Minibinder design against a UbiD family protein from Arsenophonus

Target sequence: MWGTMISAKLLEIMQQAKLPVDFVWCSYEAATCWAVIAIDIVKLAALKTHASDFAAQIAQVVFNSHAGYLIPKLILVSNDIDFSDINQVVWALATRSHPARDHFIFPAIKEFPMVPYLNHGDKILGCGGKAIINCLLAEQYDGKMHATTACFQHSYPKSIKNKVLTNWKNYGFR

Starting binder sequence: SEEEEEEAIEEFFEKVNRALASWLNSDDEDAFERDLEELMDDLFSRVDRDFVIRYARRRRRRGEPDDDTIFLMQILRYRQ

The target is a UbiD family decarboxylase domain-containing protein from Arsenophonus. Its site comprises the N-terminal stretch from Met1 to Lys9, a helical patch of His66, Ala67, Tyr69 and Leu70, loops around Tyr28 and from Lys110 to Pro116, and nearby Lys123. The 80-residue binder meets the N-terminal stretch and His66 with helix 1, Tyr69 and Phe112 with helix 2, and the N-terminus and both loops with helix 4. All structures and binding outcomes described here are predicted, and none is measured. Each mutant is compared with the parent sequence, the best binder up to that point.

The Glu33Leu, Gln74Leu mutant is superior by the score. In helix 2, binder residue 33 gives up a hydrogen bond to target Tyr69 but stays against Phe112 and Pro113. In helix 4, residue 74 trades a hydrogen bond to the backbone of target Ala31 for contact with Pro116. Leucine plausibly suits this nonpolar loop, though neither substitution is tested alone. Both enter the parent sequence.

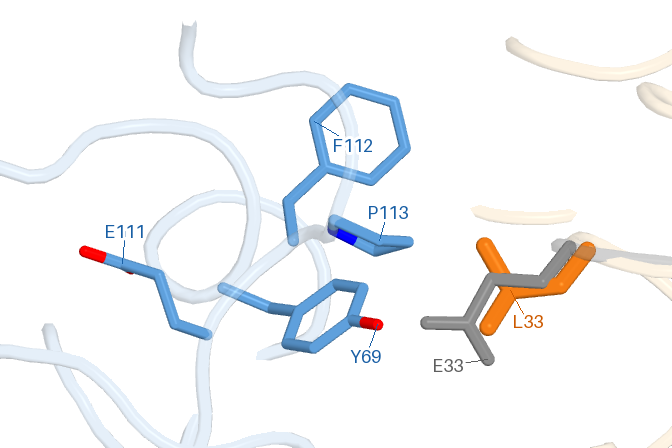
Glu33Leu beside target Tyr69, Phe112 and Pro113, with the old side chain gray, the new one orange and target residues blue. Each close-up shows one of several predicted models, with close polar atoms joined by dashes; only those that persist from model to model count as bonds in the text.

With Leu20Tyr and Asp68Tyr, computed binding goes down sharply. Binder Leu20, in helix 1, sits among target Trp2, Met5 and Ile6, whereas tyrosine keeps Met5, loses the others and reaches Leu70. Binder Tyr68 makes fuller contact with target Met1 than the aspartate does. A bulky phenol at position 20 may fit the hydrophobic patch poorly, and the parent sequence stands.

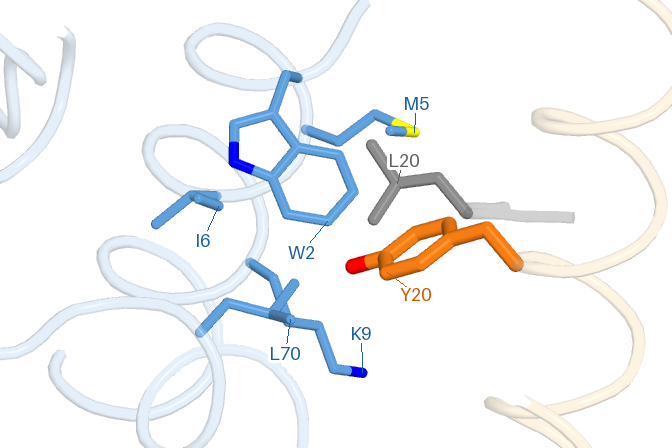
Leu20Tyr among target Trp2, Met5, Ile6 and Leu70.

Leu20Arg with Ile70Leu is far inferior by the score and is dropped. The arginine retains only target Trp2, which binder Val16 and Phe32 no longer reach. Binder residue 70 touches target Ala31 either way, so the likelier cause is the charge placed in a nonpolar cluster.

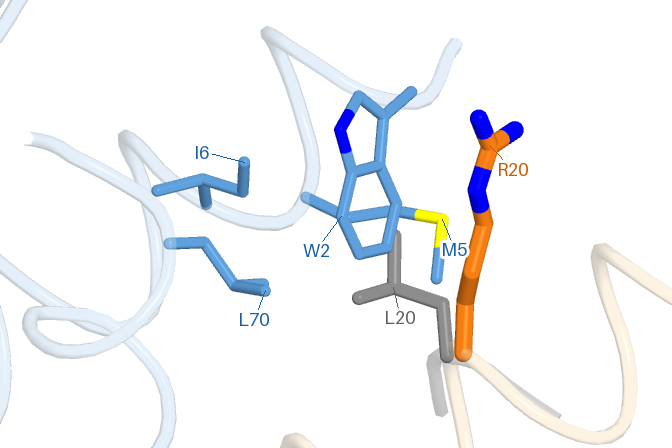
Leu20Arg with target Trp2, Met5, Ile6 and Leu70.

Trp23Phe, Asp27His and Pro65Val together leave computed binding about level. Binder Phe23 lacks the indole NH and loses a hydrogen bond to the backbone of target His66, yet still lies against His66, Tyr69 and Leu70. In the binder's loops, His27 rests more fully on target His66, and Val65 takes over the proline's contact with target Tyr28. None of these is carried forward.

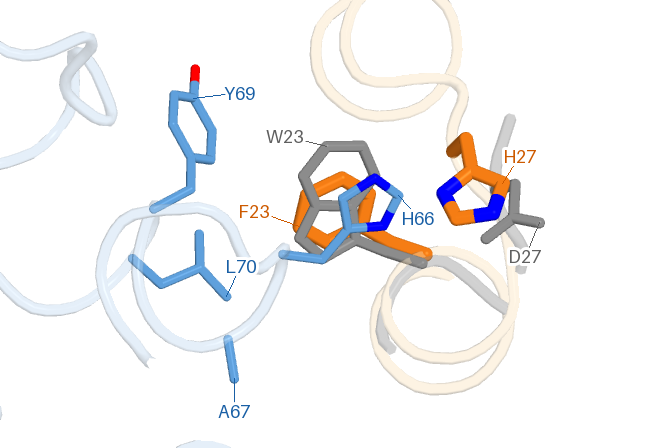
Trp23Phe and Asp27His near target His66, Tyr69 and Leu70.

Computed binding goes down steeply for Asn25Gly plus Leu74Phe. Binder Phe74 adds target Ala31 to its Pro116 contact, while Gly25 loses a glancing touch on target Lys9. Elsewhere in helix 1, Leu20 parts from target Ile6 and Trp23 loses its bond to the target His66 backbone. Glycine may loosen that helix, or the larger ring may shift the binder. The parent sequence is kept.

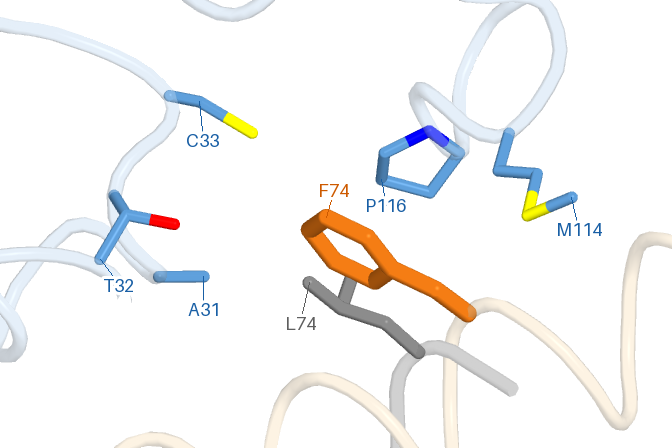
Leu74Phe beside target Ala31, Thr32, Met114 and Pro116.

The mutant carrying Trp23Phe, Ser26Gly and Pro65Tyr is superior by the score. Binder Phe23 covers the same patch as the tryptophan, and Tyr65 lies against target Tyr28. The backbone hydrogen bond from binder residue 26 to target His66 passes to Asp27, and binder Glu29 gains a hydrogen bond to target Tyr69. Since Trp23Phe also occurs in a neutral mutant, the gain may come from glycine's flexibility in the loop or from the paired tyrosines. All three substitutions join the parent sequence.

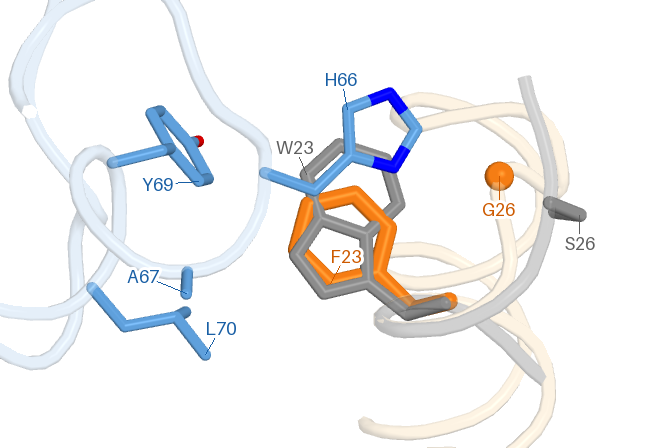
Trp23Phe and Ser26Gly with target His66, Ala67, Tyr69 and Leu70.

Asp27Val with Arg77Asn ranks about even and is not adopted. Binder residue 27 bonds to target His66 through its backbone, which valine can do equally well. Asn77 loses the arginine's hydrogen bond to the backbone of target Pro116, at no evident net cost.

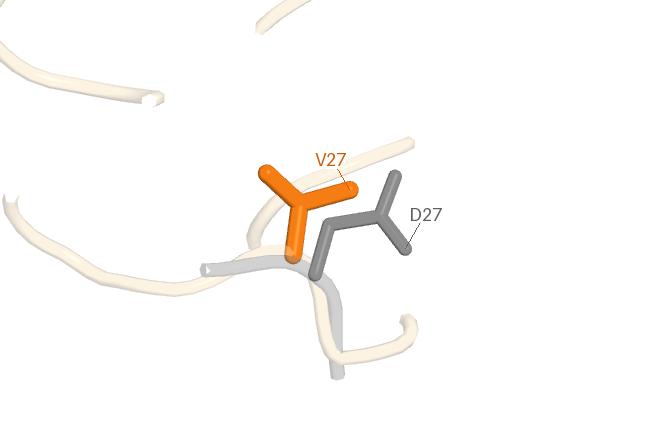
Asp27Val, with no target residue near enough to be drawn.

Leu24Asn, Glu29Asp and Ile75Val make a mutant that is inferior by the score. Binder Leu24 touches target Met5, Lys9 and Ala67, but asparagine keeps only Lys9. The shorter Asp29 holds the salt bridge to target Lys110 while losing Tyr69, and Val75 only grazes target Met114. Lost nonpolar contact is a reasonable explanation, and the set is discarded.

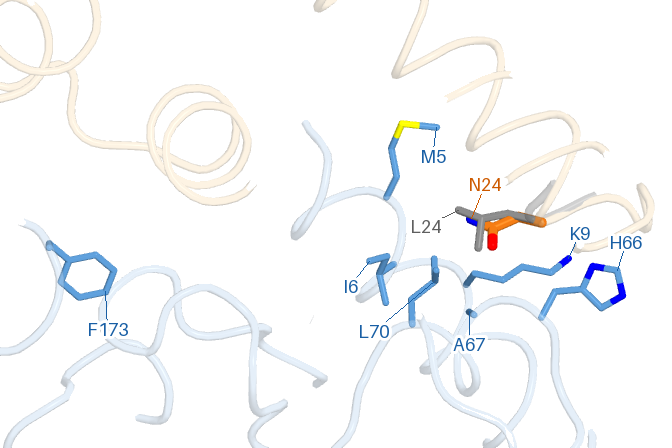
Leu24Asn among target Met5, Lys9, His66 and Ala67.

Under Leu20His and Glu29Lys, computed binding goes down, so neither is kept. Binder His20 reaches the same target residues as leucine, although it is more polar. Lys29 remains against target Tyr69 but loses the hydrogen bond to it and the salt bridge to Lys110. Either a partly buried imidazole or the meeting of like charges could be responsible.

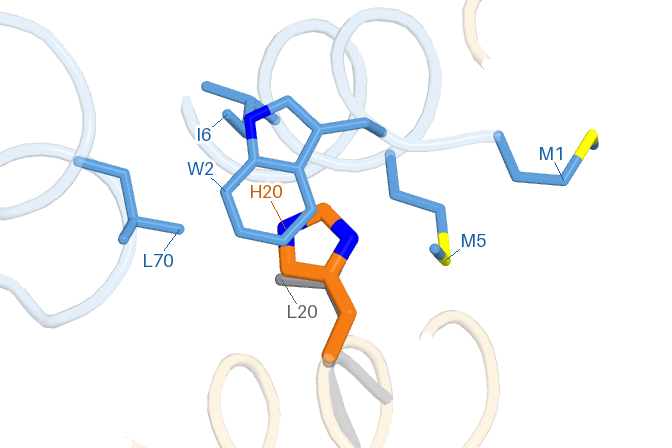
Leu20His near target Trp2, Met5 and Ile6, with the old binder laid onto the new pose.

The Tyr65Leu, Tyr78Trp mutant is inferior by the score and is set aside. Binder Leu65 still meets target Tyr28, and Trp78, near the end of helix 4, still meets target Pro113, Met114 and Lys123. The contacts do not explain the decline.

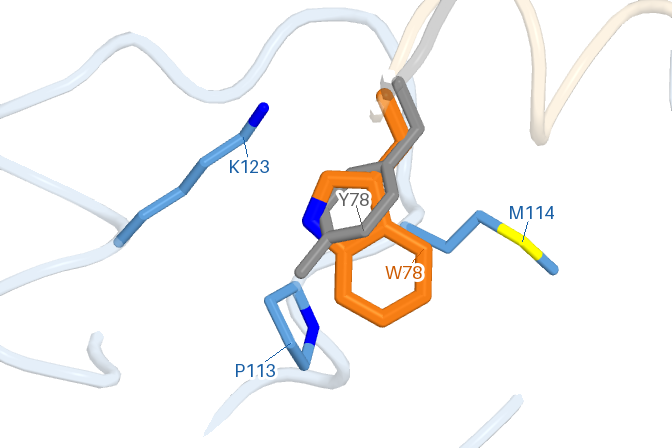
Tyr78Trp against target Pro113, Met114 and Lys123.

Computed binding holds steady with Glu29Val and Asp66Asn, and the parent sequence is unchanged. Binder Val29 touches target Tyr69 without the hydrogen bond or the Lys110 salt bridge, and binder residue 66 stays at the fringe of target Tyr28. The glutamate's polar bonds thus seem dispensable, which casts suspicion on Leu24Asn and Leu20His in the earlier mutants.

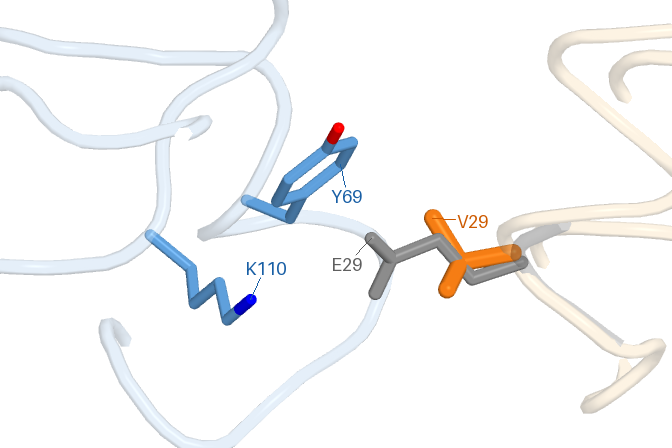
Glu29Val beside target Tyr69 and Lys110.

Asp68Gln with Tyr78Phe sends computed binding down and is not retained. Binder Phe78 keeps the tyrosine's neighbours, whereas Gln68 loses the aspartate's hydrogen bond to the backbone of target Met1. The adjacent binder Asp67 also loses its bond to the side chain of target Thr4. A weaker hold on the N-terminus may be the cause, though the missing hydroxyl at position 78 cannot be excluded.

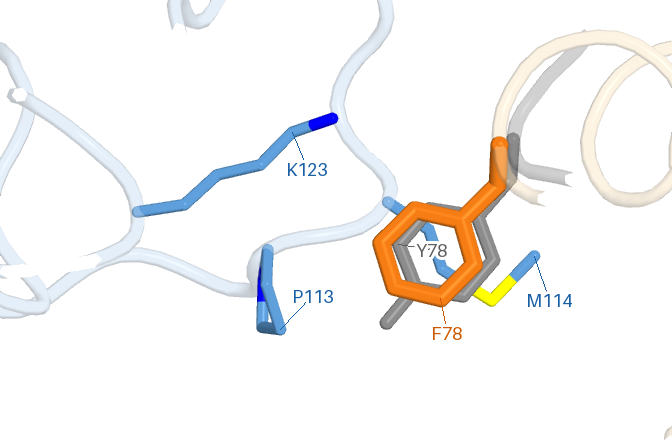
Tyr78Phe against target Pro113, Met114 and Lys123.

Leu33Glu with Ile75Val is about equal by the score, leaving the parent sequence in place. The restored binder Glu33 takes over the hydrogen bond to target Tyr69 from binder Glu29 and loses contact with target Phe112, which binder Phe32 picks up. Val75 has only marginal contact with target Met114. This hints that Gln74Leu matters more than Glu33Leu in the first mutant, though the valine complicates the comparison.

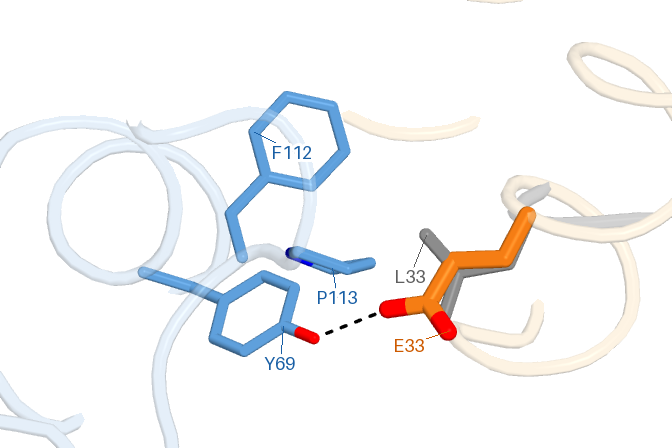
Leu33Glu near target Tyr69, Phe112 and Pro113.

The combination of Phe23Tyr, Phe32Gln and Phe71Trp is far inferior by the score. Binder Tyr23 and Trp71 keep the contacts of the rings they replace, but Gln32 loses target Trp2. Binder Val16, Asn17 and Leu24 also lose touch with target Trp2, Met5 and Lys9, respectively. New hydrogen bonds to the target backbone apparently cannot make up for a disturbed hydrophobic cluster, and the mutant is dropped.

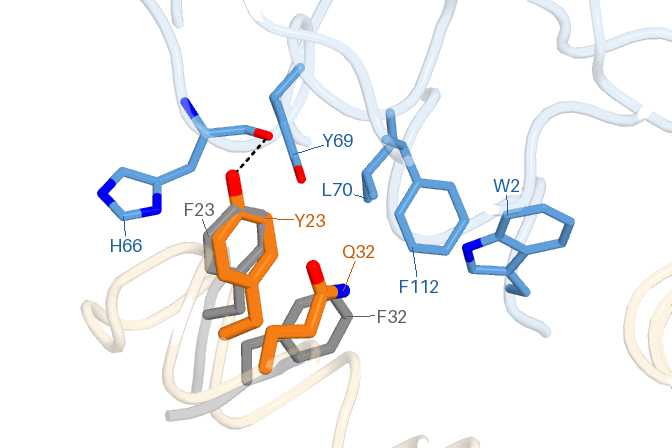
Phe23Tyr and Phe32Gln with target Trp2, His66, Tyr69, Leu70 and Phe112.

For Leu24Ile, Asp27Gln and Phe32Met, computed binding goes down. Binder Met32 leaves target Trp2 for Tyr69 and Phe112, Ile24 exchanges target Ala67 for Ile6 and Leu70, and Gln27 keeps the backbone bond to target His66. The loss of the ring beside Trp2 may again matter, as may the altered branching at position 24. The parent sequence stays.

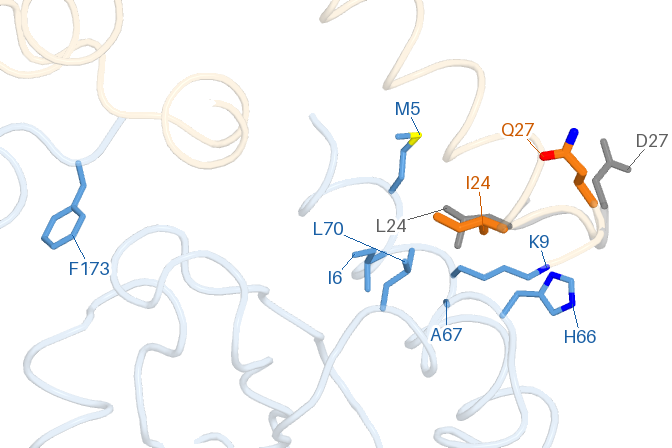
Leu24Ile and Asp27Gln near target Met5, Ile6, Lys9, His66 and Leu70.

With Ile70Ala and Ile75Val, computed binding goes up. Binder Ala70 keeps target Tyr28 and releases Ala31, which binder Leu74 now reaches. Val75 stays against target Met114, joined by binder Met40, and binder Asp67 regains a hydrogen bond to the target Met1 backbone. Smaller side chains may let helix 4 settle closer. Ile75Val brings no visible gain in its earlier combinations, so the alanine or the pairing may be what counts. Both pass into the parent sequence.

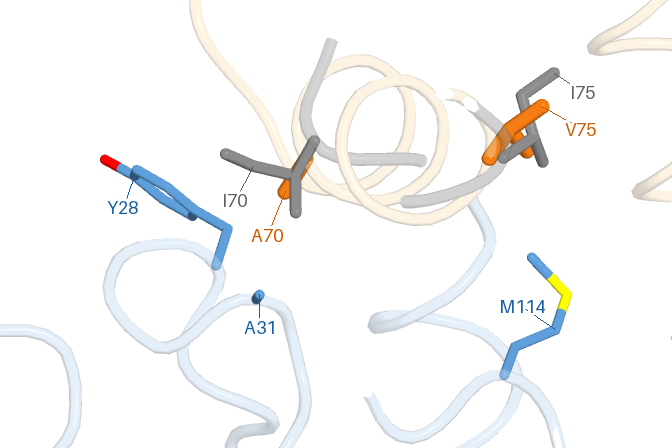
Ile70Ala and Ile75Val with target Tyr28, Ala31 and Met114.

Val16Ala plus Ala56Val makes little difference to the score and is not taken up. Binder Ala16 largely withdraws from target Trp2, while binder Leu36 comes into contact with that ring, perhaps compensating. Residue 56, in binder helix 3, has no lasting contact with the target in either form.

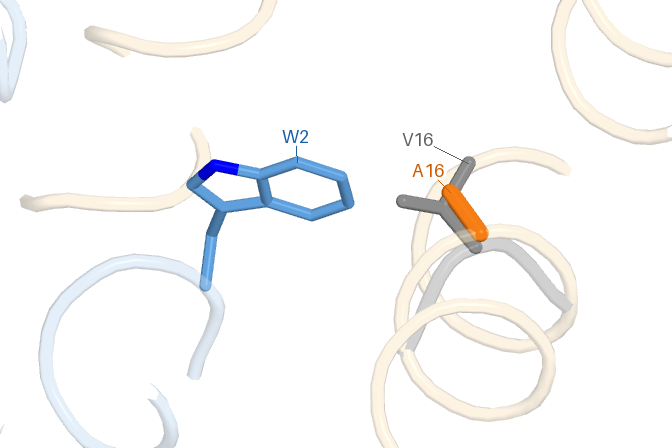
Val16Ala beside target Trp2.

The best design overall is the Ile70Ala, Ile75Val mutant, which also inherits Trp23Phe, Ser26Gly, Glu33Leu, Pro65Tyr and Gln74Leu. It is far superior to the starting binder by the score, and its interface is predicted with confidence.

Final binder sequence: SEEEEEEAIEEFFEKVNRALASFLNGDDEDAFLRDLEELMDDLFSRVDRDFVIRYARRRRRRGEYDDDTAFLMLVLRYRQ

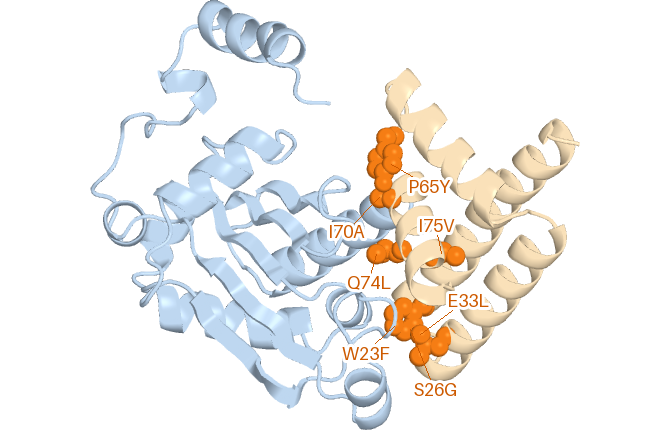
The whole final complex, with the target pale blue, the binder pale orange and side chains that differ from the start as orange spheres.

The predictions favor a binder that surrounds target Trp2, Met5 and Ile6 with well-fitted hydrophobic side chains: leucines at binder positions 20 and 24 and phenylalanines at 32 and 71. Beside this cluster, an aromatic ring at 23 covers target His66, Tyr69 and Leu70, with glycine at 26 in the following loop, while aspartates at 67 and 68 hydrogen bond to the target's N-terminus. Against the target's loops, the favored design places Tyr65, Leu74 and Tyr78, with small side chains at 70 and 75. Binder positions 16, 27, 29, 33 and 77 appear more tolerant.

Because the substitutions come in groups, what to avoid is inferred. The predictions disfavor mutants with polar, charged or bulky residues at 20, asparagine at 24, or no ring at 32. They also disfavor those that replace Asp68 or Tyr78, or that combine a helical glycine at 25 with phenylalanine at 74. Overall, a close nonpolar fit seems to do more for computed binding here than extra hydrogen bonds.